Interviewer: A tyrosine on a strand of this target, a YgiT-type zinc finger protein from Cyanophyceae, offers its backbone to a nanobody.

The target sequence is MLPIDKCVVCNGNLLETNVTEIIKGGGNTATLKVKALVCQNCGERFYHADTIRRFETIKLKLEKQETQDLIPVGQSFEVA

The starting nanobody is EVQLVESGGGLVRAGGSLRLSCAASLRTFDVRFLLSGWFRQDPGKEREFVAAIRSSDSSTSYPDSVKGRFTISKDNARNAVYLQMNNLKPEDTAVYYCAVIVKRLDTGLYVYYWGQGTQVTVSS

Predicted structure:
Amino acid sequence: MLPIDKCVVCNGNLLETNVTEIIKGGGNTATLKVKALVCQNCGERFYHADTIRRFETIKLKLEKQETQDLIPVGQSFEVA
Amino acid sequence: EVQLVESGGGLVRAGGSLRLSCAASLRTFDVRFLLSGWFRQDPGKEREFVAAIRSSDSSTSYPDSVKGRFTISKDNARNAVYLQMNNLKPEDTAVYYCAVIVKRLDTGLYVYYWGQGTQVTVSS
């Protein structure tokens, strides 16, 4: 149960669902799936505090180049 | 970091009153509070909405089960939210949780926090 069932931005309905988030740090990009409350009208995402703490931990690891536990999922390219 | 601590719970006779407090502790970043509220829960059941107050205009919301008996308020200077519960009934017995929705000013992300809960027991 969320604190309320309406979006504080636009008053739309909220639905708890899995979303993919992108964390950038240290020249690296990591993706992960997390639960969020997603407004069905405006698309705004609301995160539990524990999820935010997880984002911060991952970002710190990326900034320190601690990527050995991460699974490579593809390549990214710079356009010249 | 936002931490929420509820207080003011306890045992009270039917018809009595209690005032719950929820103090928000801010440590590493500033936030904009958007919504603060109270929920309650019996073991094995879903949390039930009890009261909410919107930070922008101080508008309040209550379900019919508590309307007229419960009043939510806030103290912005203390980062605190209160629930005044009057004319308490045995069915109001539950663990009461404070919750807030904030916007983190450093990241722009919307985040929600739950407190640990405080027990309210209303005896006949």
């Amino acid at each position: 149960m969320l604190p309320i069932d309406k979006c504080v931005v636009c008053n739309g309905n909220l639905l708890e669902t899995n979303v993919t988030e992108i964390i950038k740090g240290g020249g690296n990009t990591a993706t992960l799936k997390v639960k969020a409350l997603v407004c069905q009208n405006c698309g705004e995402r609301f995160y539990h505090a524990d999820t935010i703490r997880r984002f911060e931990t991952i970002k710190l690891k990326l900034e320190k180049q601690e990527t050995q536990d991460l699974i490579p999922v593809g390549q990214s390219f710079e356009v010249a | 970091e936002v931490q929420l601590v509820e207080s003011g719970g306890g045992l009270v006779r039917a018809g009595g009153s209690l005032r719950l407090s929820c103090a928000a502790s801010l440590r590493t970043f500033d936030v904009r509070f958007l919504l603060s509220g109270w929920f309650r829960q019996d073991p094995g059941k879903e949390r039930e909405f009890v009261a909410a107050i919107r930070s922008s205009d101080s508008s309040t919301s209550y379900p019919d089960s508590v309307k007229g008996r419960f009043t939510i308020s806030k103290d912005n200077a203390r980062n605190a939210v209160y629930l005044q519960m009057n004319n308490l009934k045995p069915e109001d017995t539950a663990v009461y949780y404070c919750a807030v929705i904030v916007k983190r000013l450093d990241t722009g992300l919307y985040v929600y926090y739950w407190g640990q809960g405080t027990q309210v027991t209303v005896s006949s």

How do they meet?

Designer: These structures and binding effects are computed estimates, untested by experiment. Numbering runs sequentially along each chain. The binder's CDR3 loop lies along that strand, with Y110 and Y112 making backbone hydrogen bonds to the tyrosine, target Y47. CDR3 also reaches the neighboring helix, while CDR1 and the framework meet the target's N-terminal loop.

Interviewer: What happens with the binder mutations R104->S and Y110->W, both in CDR3?

Designer: The variant ranks far worse than the start. Serine gives up the salt bridge to target E56. Tryptophan keeps the tyrosine's contacts and adds target V8, but binder L34 loses that same valine. Either mutation could be responsible.

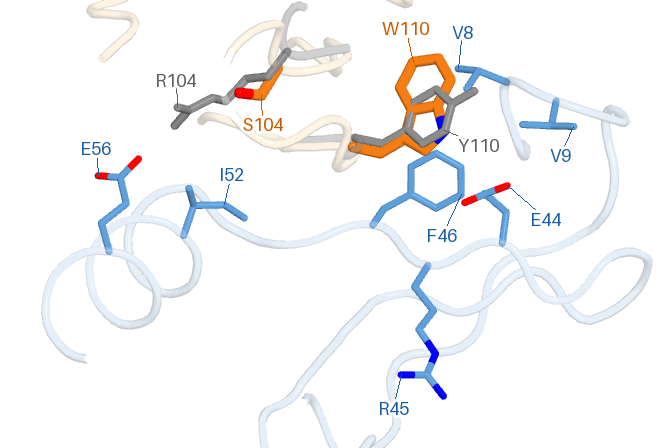
Y110->W and R104->S near target V8, F46 and E56, with old side chains gray, new ones orange and target residues blue. Dashes in these pictures mark polar contacts in a single prediction; the text goes by what most predictions agree on, which may be fewer bonds.

Interviewer: And I101->Y with Y110->R, also in CDR3?

Designer: It underperforms badly in silico. Y101 reaches more of the target, including the I4 backbone, and R110 forms a salt bridge with target E44 while leaving V9. Added contacts may not repay burying bulkier, more polar groups.

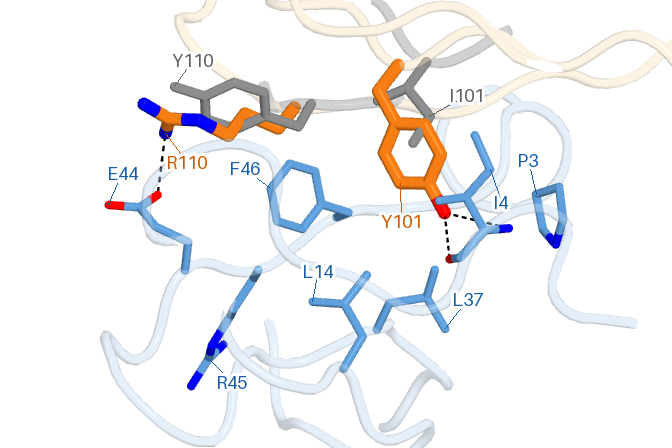
I101->Y and Y110->R near target I4, E44 and F46.

Interviewer: What about Y110->L with Y113->M?

Designer: Predicted binding is essentially unchanged, so the start stays. Leucine loses target V9 but still covers E44 and F46, and methionine rests against target A49 as tyrosine does. Neither position appears to require a ring.

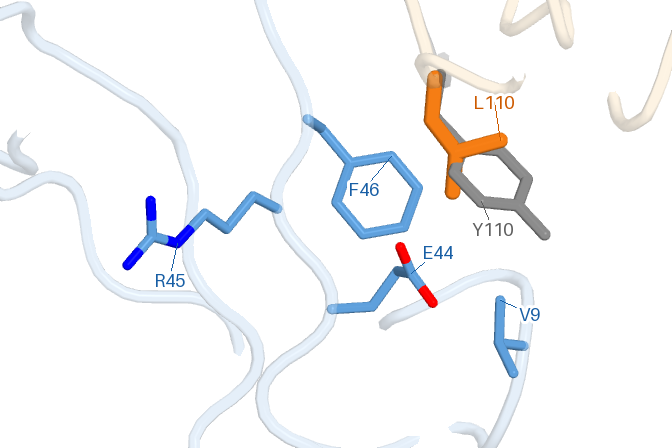
Y110->L beside target V9, E44 and F46.

Interviewer: Next door in CDR3, what does L109->Y do?

Designer: It ranks better and becomes the best design so far. Leucine only grazes target Y47 and I52, whereas tyrosine settles against both and reaches F55. A broad, flat ring probably suits this largely aromatic patch between strand and helix.

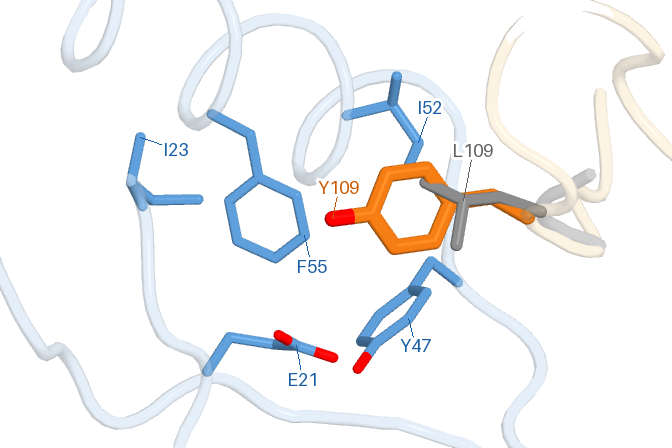
L109->Y beside target Y47, I52 and F55.

Interviewer: On that design, how do Y110->E and Y112->T fare?

Designer: Predicted binding is sharply reduced. Glutamate brings a like charge close to target E44. Threonine touches only target L2, abandoning the tyrosine's packing against L37, F46, Y47 and H48. The backbone hydrogen bonds survive, so they seem insufficient alone.

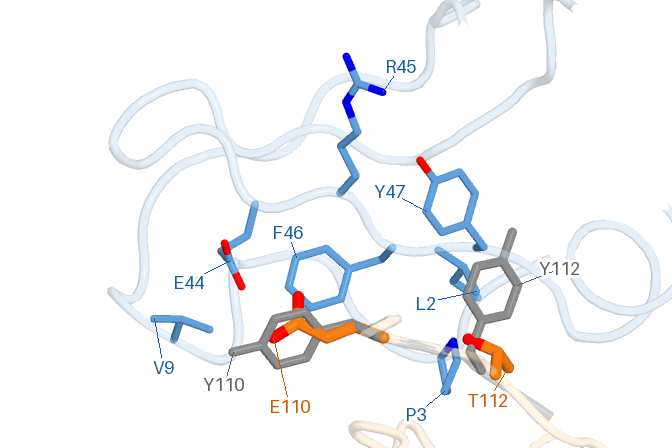
Y112->T and Y110->E near target L2, E44, F46 and Y47.

Interviewer: And V31->I in CDR1, together with Y113->D?

Designer: This variant outperforms the best design so far in silico, and both mutations carry forward. Aspartate stays against target A49 and adds a hydrogen bond to H48, which binder W114 now touches as it leaves P3. Neither residue at 31 has a stable target contact. That suggests aspartate helps, though it is not isolated.

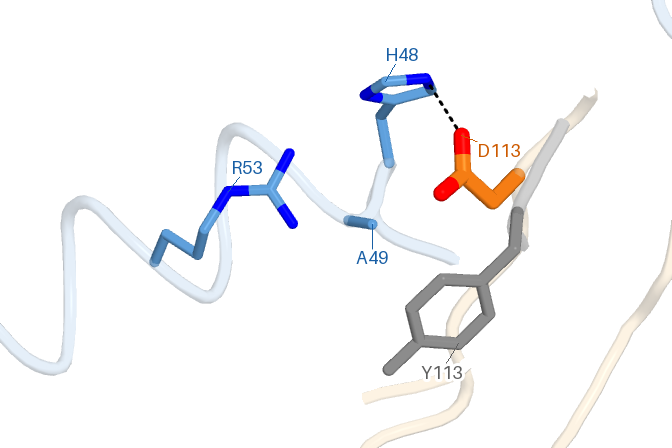
Y113->D near target H48, A49 and R53.

Interviewer: What follows from Y109->T with D113->L?

Designer: A far worse ranking. Threonine keeps target Y47 but loses I52 and F55. Leucine cannot hydrogen bond to target H48, and binder W114 loses that histidine too. Both losses plausibly matter.

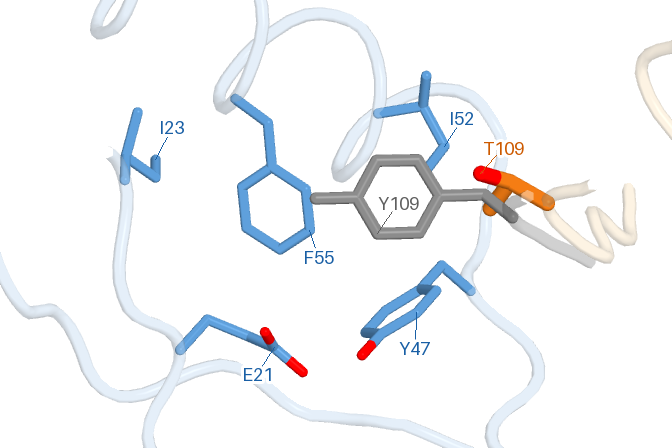
Y109->T near target Y47, I52 and F55.

Interviewer: How about R104->L and Y112->E?

Designer: The pair underperforms heavily in silico. Leucine trades the salt bridge with target E56 for a faint touch on I52. Glutamate, probably ill suited to the nonpolar surroundings, swaps the tyrosine's broad packing for target M1. Binder D113 also loses its hydrogen bond.

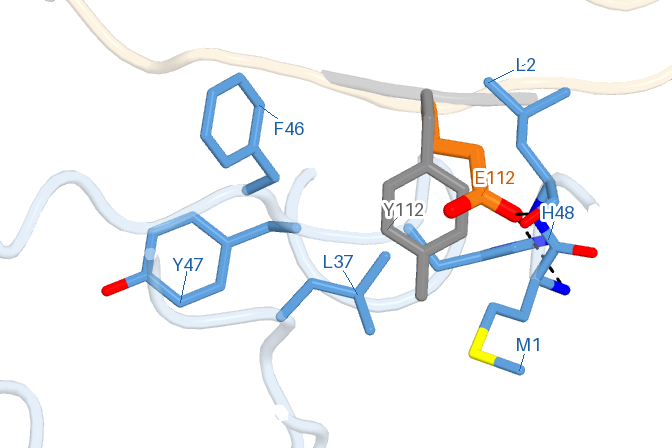
Y112->E near target M1, L37, F46 and H48.

Interviewer: Over in CDR1, what does F29->S do?

Designer: It ranks about the same and is not kept. Neither side chain holds a lasting target contact. Elsewhere, binder R54 gains a hydrogen bond to the target's V8 backbone, while binder E1 approaches the like-charged target E56.

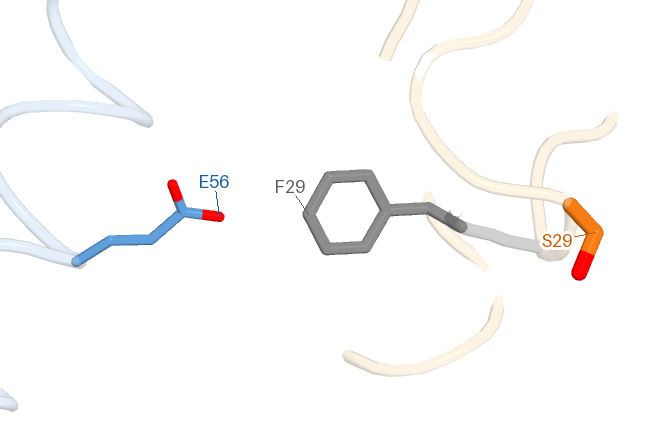
F29->S, shown with target E56.

Interviewer: And Y109->H?

Designer: Predicted binding holds level, so tyrosine stays. Histidine preserves the contacts with target Y47, I52 and F55, consistent with a ring being what counts. Its extra hydrogen bond to target E21 brings no evident gain.

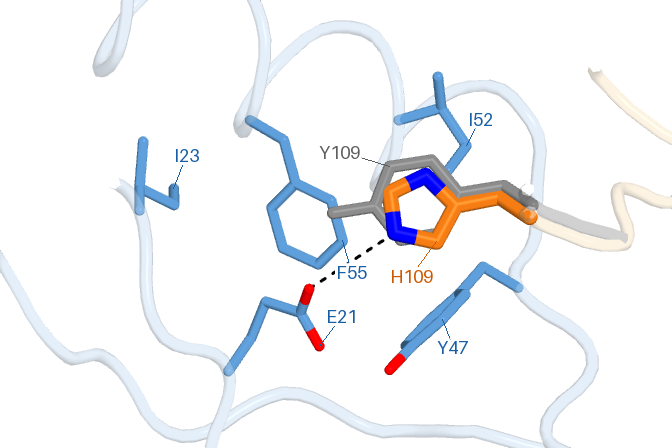
Y109->H near target E21, Y47, I52 and F55.

Interviewer: What about I101->R with V111->L in CDR3?

Designer: That ranks much worse. Arginine hydrogen bonds to the target's I4 backbone but gives up isoleucine's packing against I4, V8 and F46. Leucine keeps target I52 and loses A49. Compact nonpolar side chains may fit both spots better.

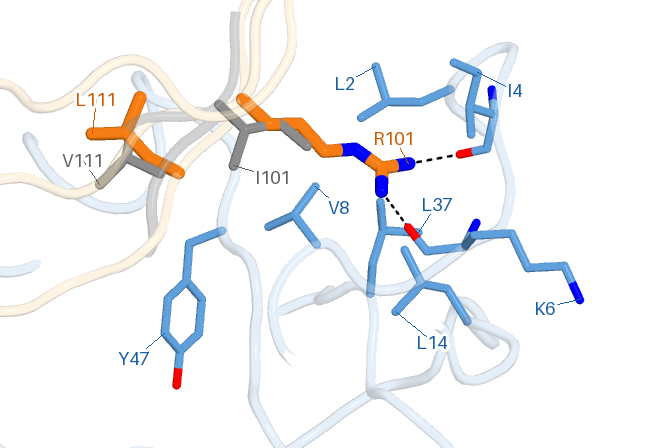
I101->R and V111->L near target I4, V8 and Y47.

Interviewer: How do Y109->L and Y112->K compare?

Designer: Predicted binding is greatly reduced. Leucine holds only target I52. Lysine finds a salt bridge with target D5 and a hydrogen bond to the I4 backbone, but the tyrosine's packing and its backbone bond to A49 vanish, and the binder shifts position. The polar contacts apparently cannot replace two rings.

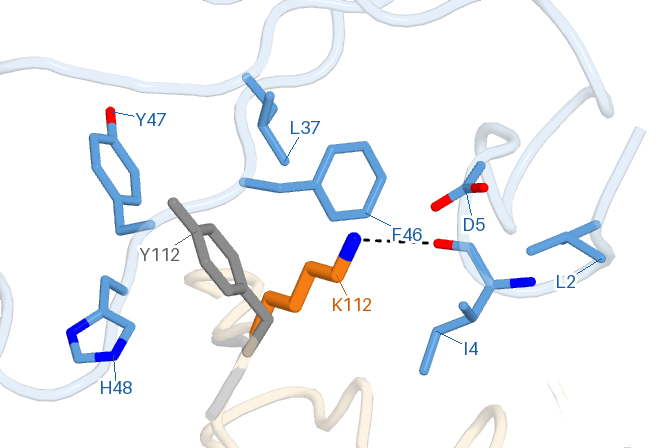
Y112->K near target I4, D5, F46 and Y47.

Interviewer: And Y109->Q with Y110->D?

Designer: This variant underperforms by a wide margin in silico. Glutamine loses target Y47 and F55, while aspartate leaves V9 and puts negative charge beside target E44. The binder sits differently, perhaps through both lost packing and repulsion.

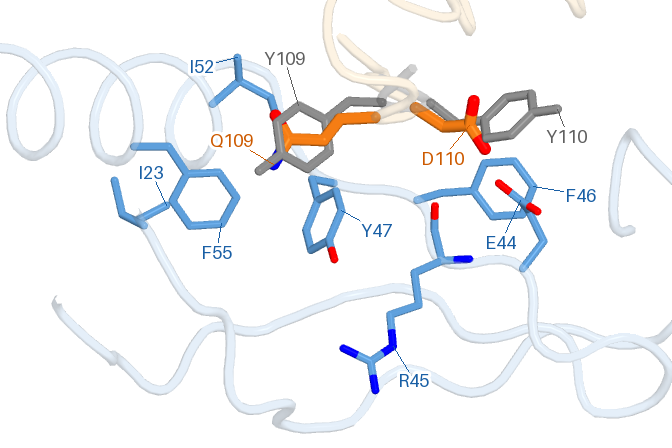
Y110->D and Y109->Q near target E44, F46, Y47 and F55.

Interviewer: What of A52->F in CDR2 with R104->M?

Designer: The ranking is practically unchanged, and neither is kept. Phenylalanine firms up alanine's marginal contact with target I4. Methionine exchanges the salt bridge to target E56 for contact with I52. The bridge may be dispensable, or the new packing may offset its loss.

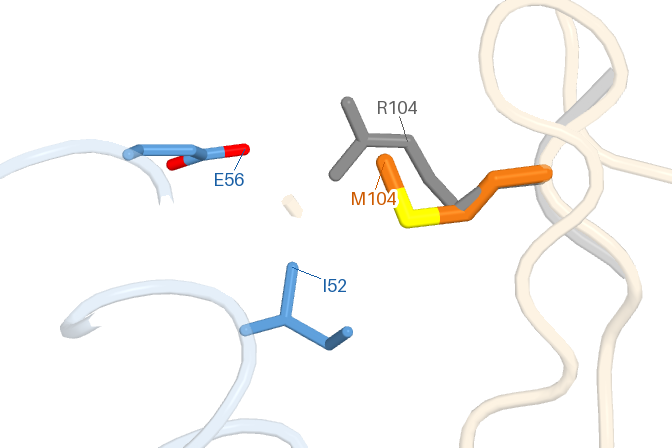
R104->M near target I52 and E56.

Interviewer: Then Y109->V with Y112->W?

Designer: It ranks worse. Valine reaches only target Y47. Tryptophan retains most of the tyrosine's contacts, trading target L2 for P3, though binder W114 loses H48. The decline is milder than with threonine, glutamate or lysine at 112, perhaps because a ring remains, but the partner mutations differ.

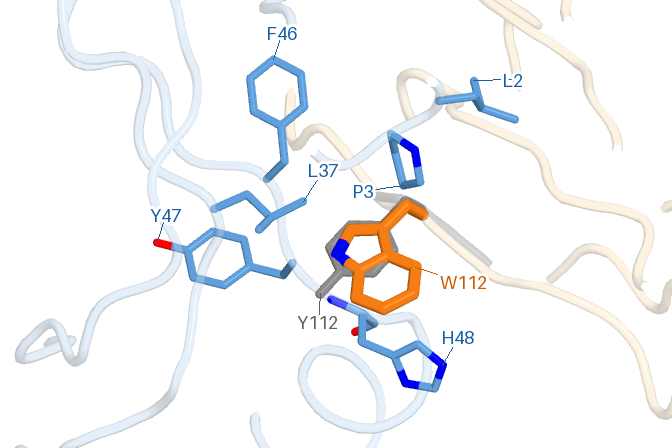
Y112->W near target P3, L37, F46 and H48.

Interviewer: What happens with G37->L in CDR1 and S56->R in CDR2?

Designer: Predicted binding is improved, making this the best design so far. Leucine meets target L2, where glycine offers no side chain. Position 56 has no steady contact before or after. Binder R47 gains target P3 as binder A99 loses it, and binder R54 hydrogen bonds to the target's V8 backbone. Covering L2 is a plausible cause, but the mutations cannot be separated.

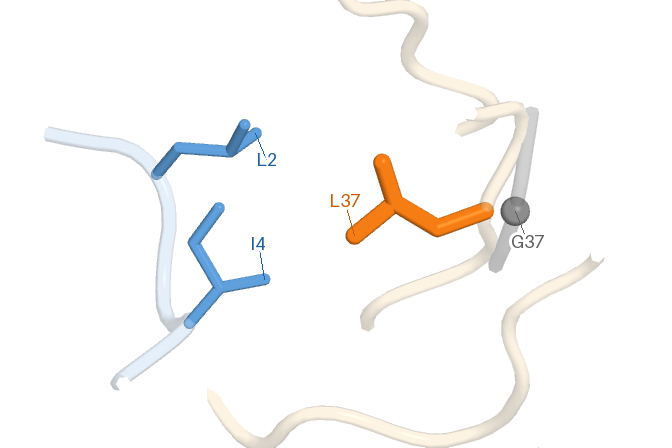
G37->L beside target L2 and I4.

Interviewer: And L35->F, nearby in CDR1?

Designer: It underperforms in silico. Phenylalanine presses against target V8, which leucine merely brushes, but binder L34 and R54 lose their hold on that valine. The ring may crowd out its neighbors.

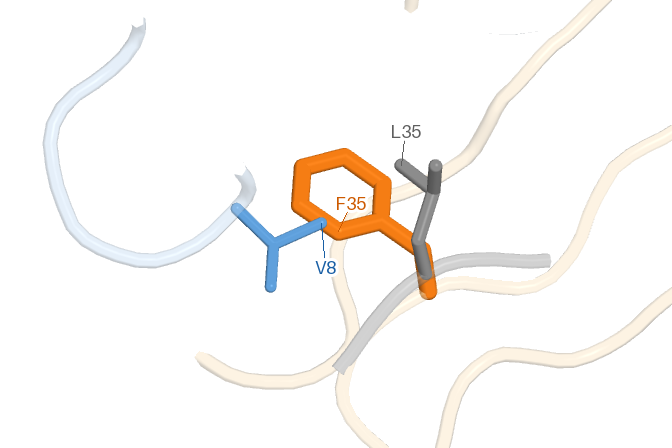
L35->F beside target V8.

Interviewer: How does Y110->W do alongside D113->H?

Designer: It ranks far worse. Tryptophan adds target V8 and a hydrogen bond to E44, yet binder L34 again loses V8, hinting at crowding. Histidine keeps target A49 without aspartate's hydrogen bond to H48, and binder W114 loses H48 as well.

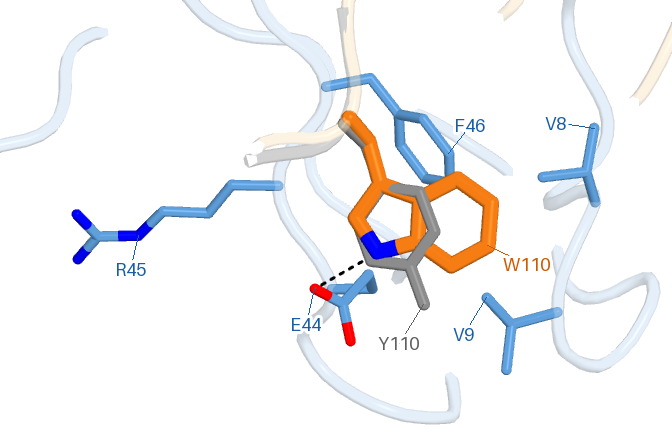
Y110->W near target V8, V9, E44 and F46.

Interviewer: Which design comes out best overall?

Designer: The one carrying V31->I, G37->L, S56->R, L109->Y and Y113->D. It ranks far better than the start, with a confidently predicted interface.

Its sequence is EVQLVESGGGLVRAGGSLRLSCAASLRTFDIRFLLSLWFRQDPGKEREFVAAIRSRDSSTSYPDSVKGRFTISKDNARNAVYLQMNNLKPEDTAVYYCAVIVKRLDTGYYVYDWGQGTQVTVSS

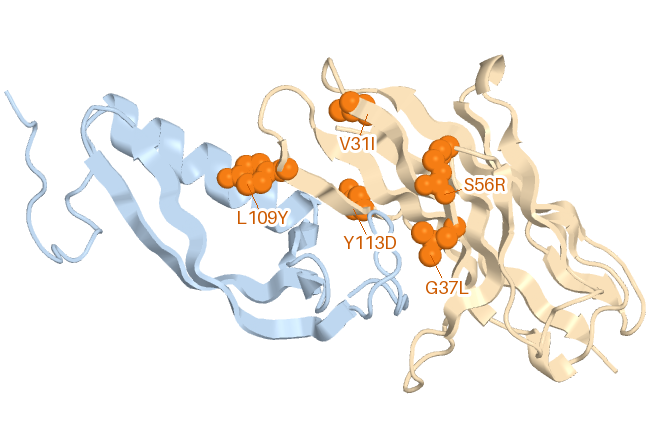
The final complex, with the target pale blue, the binder pale orange and side chains that differ from the start as orange spheres.

Interviewer: So what does this target want from a binder?

Designer: The predictions favor a CDR3 that pairs its backbone with target Y47 and A49 and covers the surrounding nonpolar surface. That means tyrosine at binder 112 against target L37, F46 and H48, and tyrosine or histidine at 109 spanning target Y47, I52 and F55. Position 110 takes tyrosine or leucine over target F46, while isoleucine at 101 and valine at 111 supply compact packing. Aspartate at 113, bonding to target H48, and leucine at 37, covering target L2, each belong to an improved pair.

The predictions disfavor small or flexible replacements for the rings at 109 and 112, charges at 101, 110 or 112, and extra bulk around target V8. Most of that evidence comes from paired mutations, but new polar contacts repeatedly fail to make up for lost packing.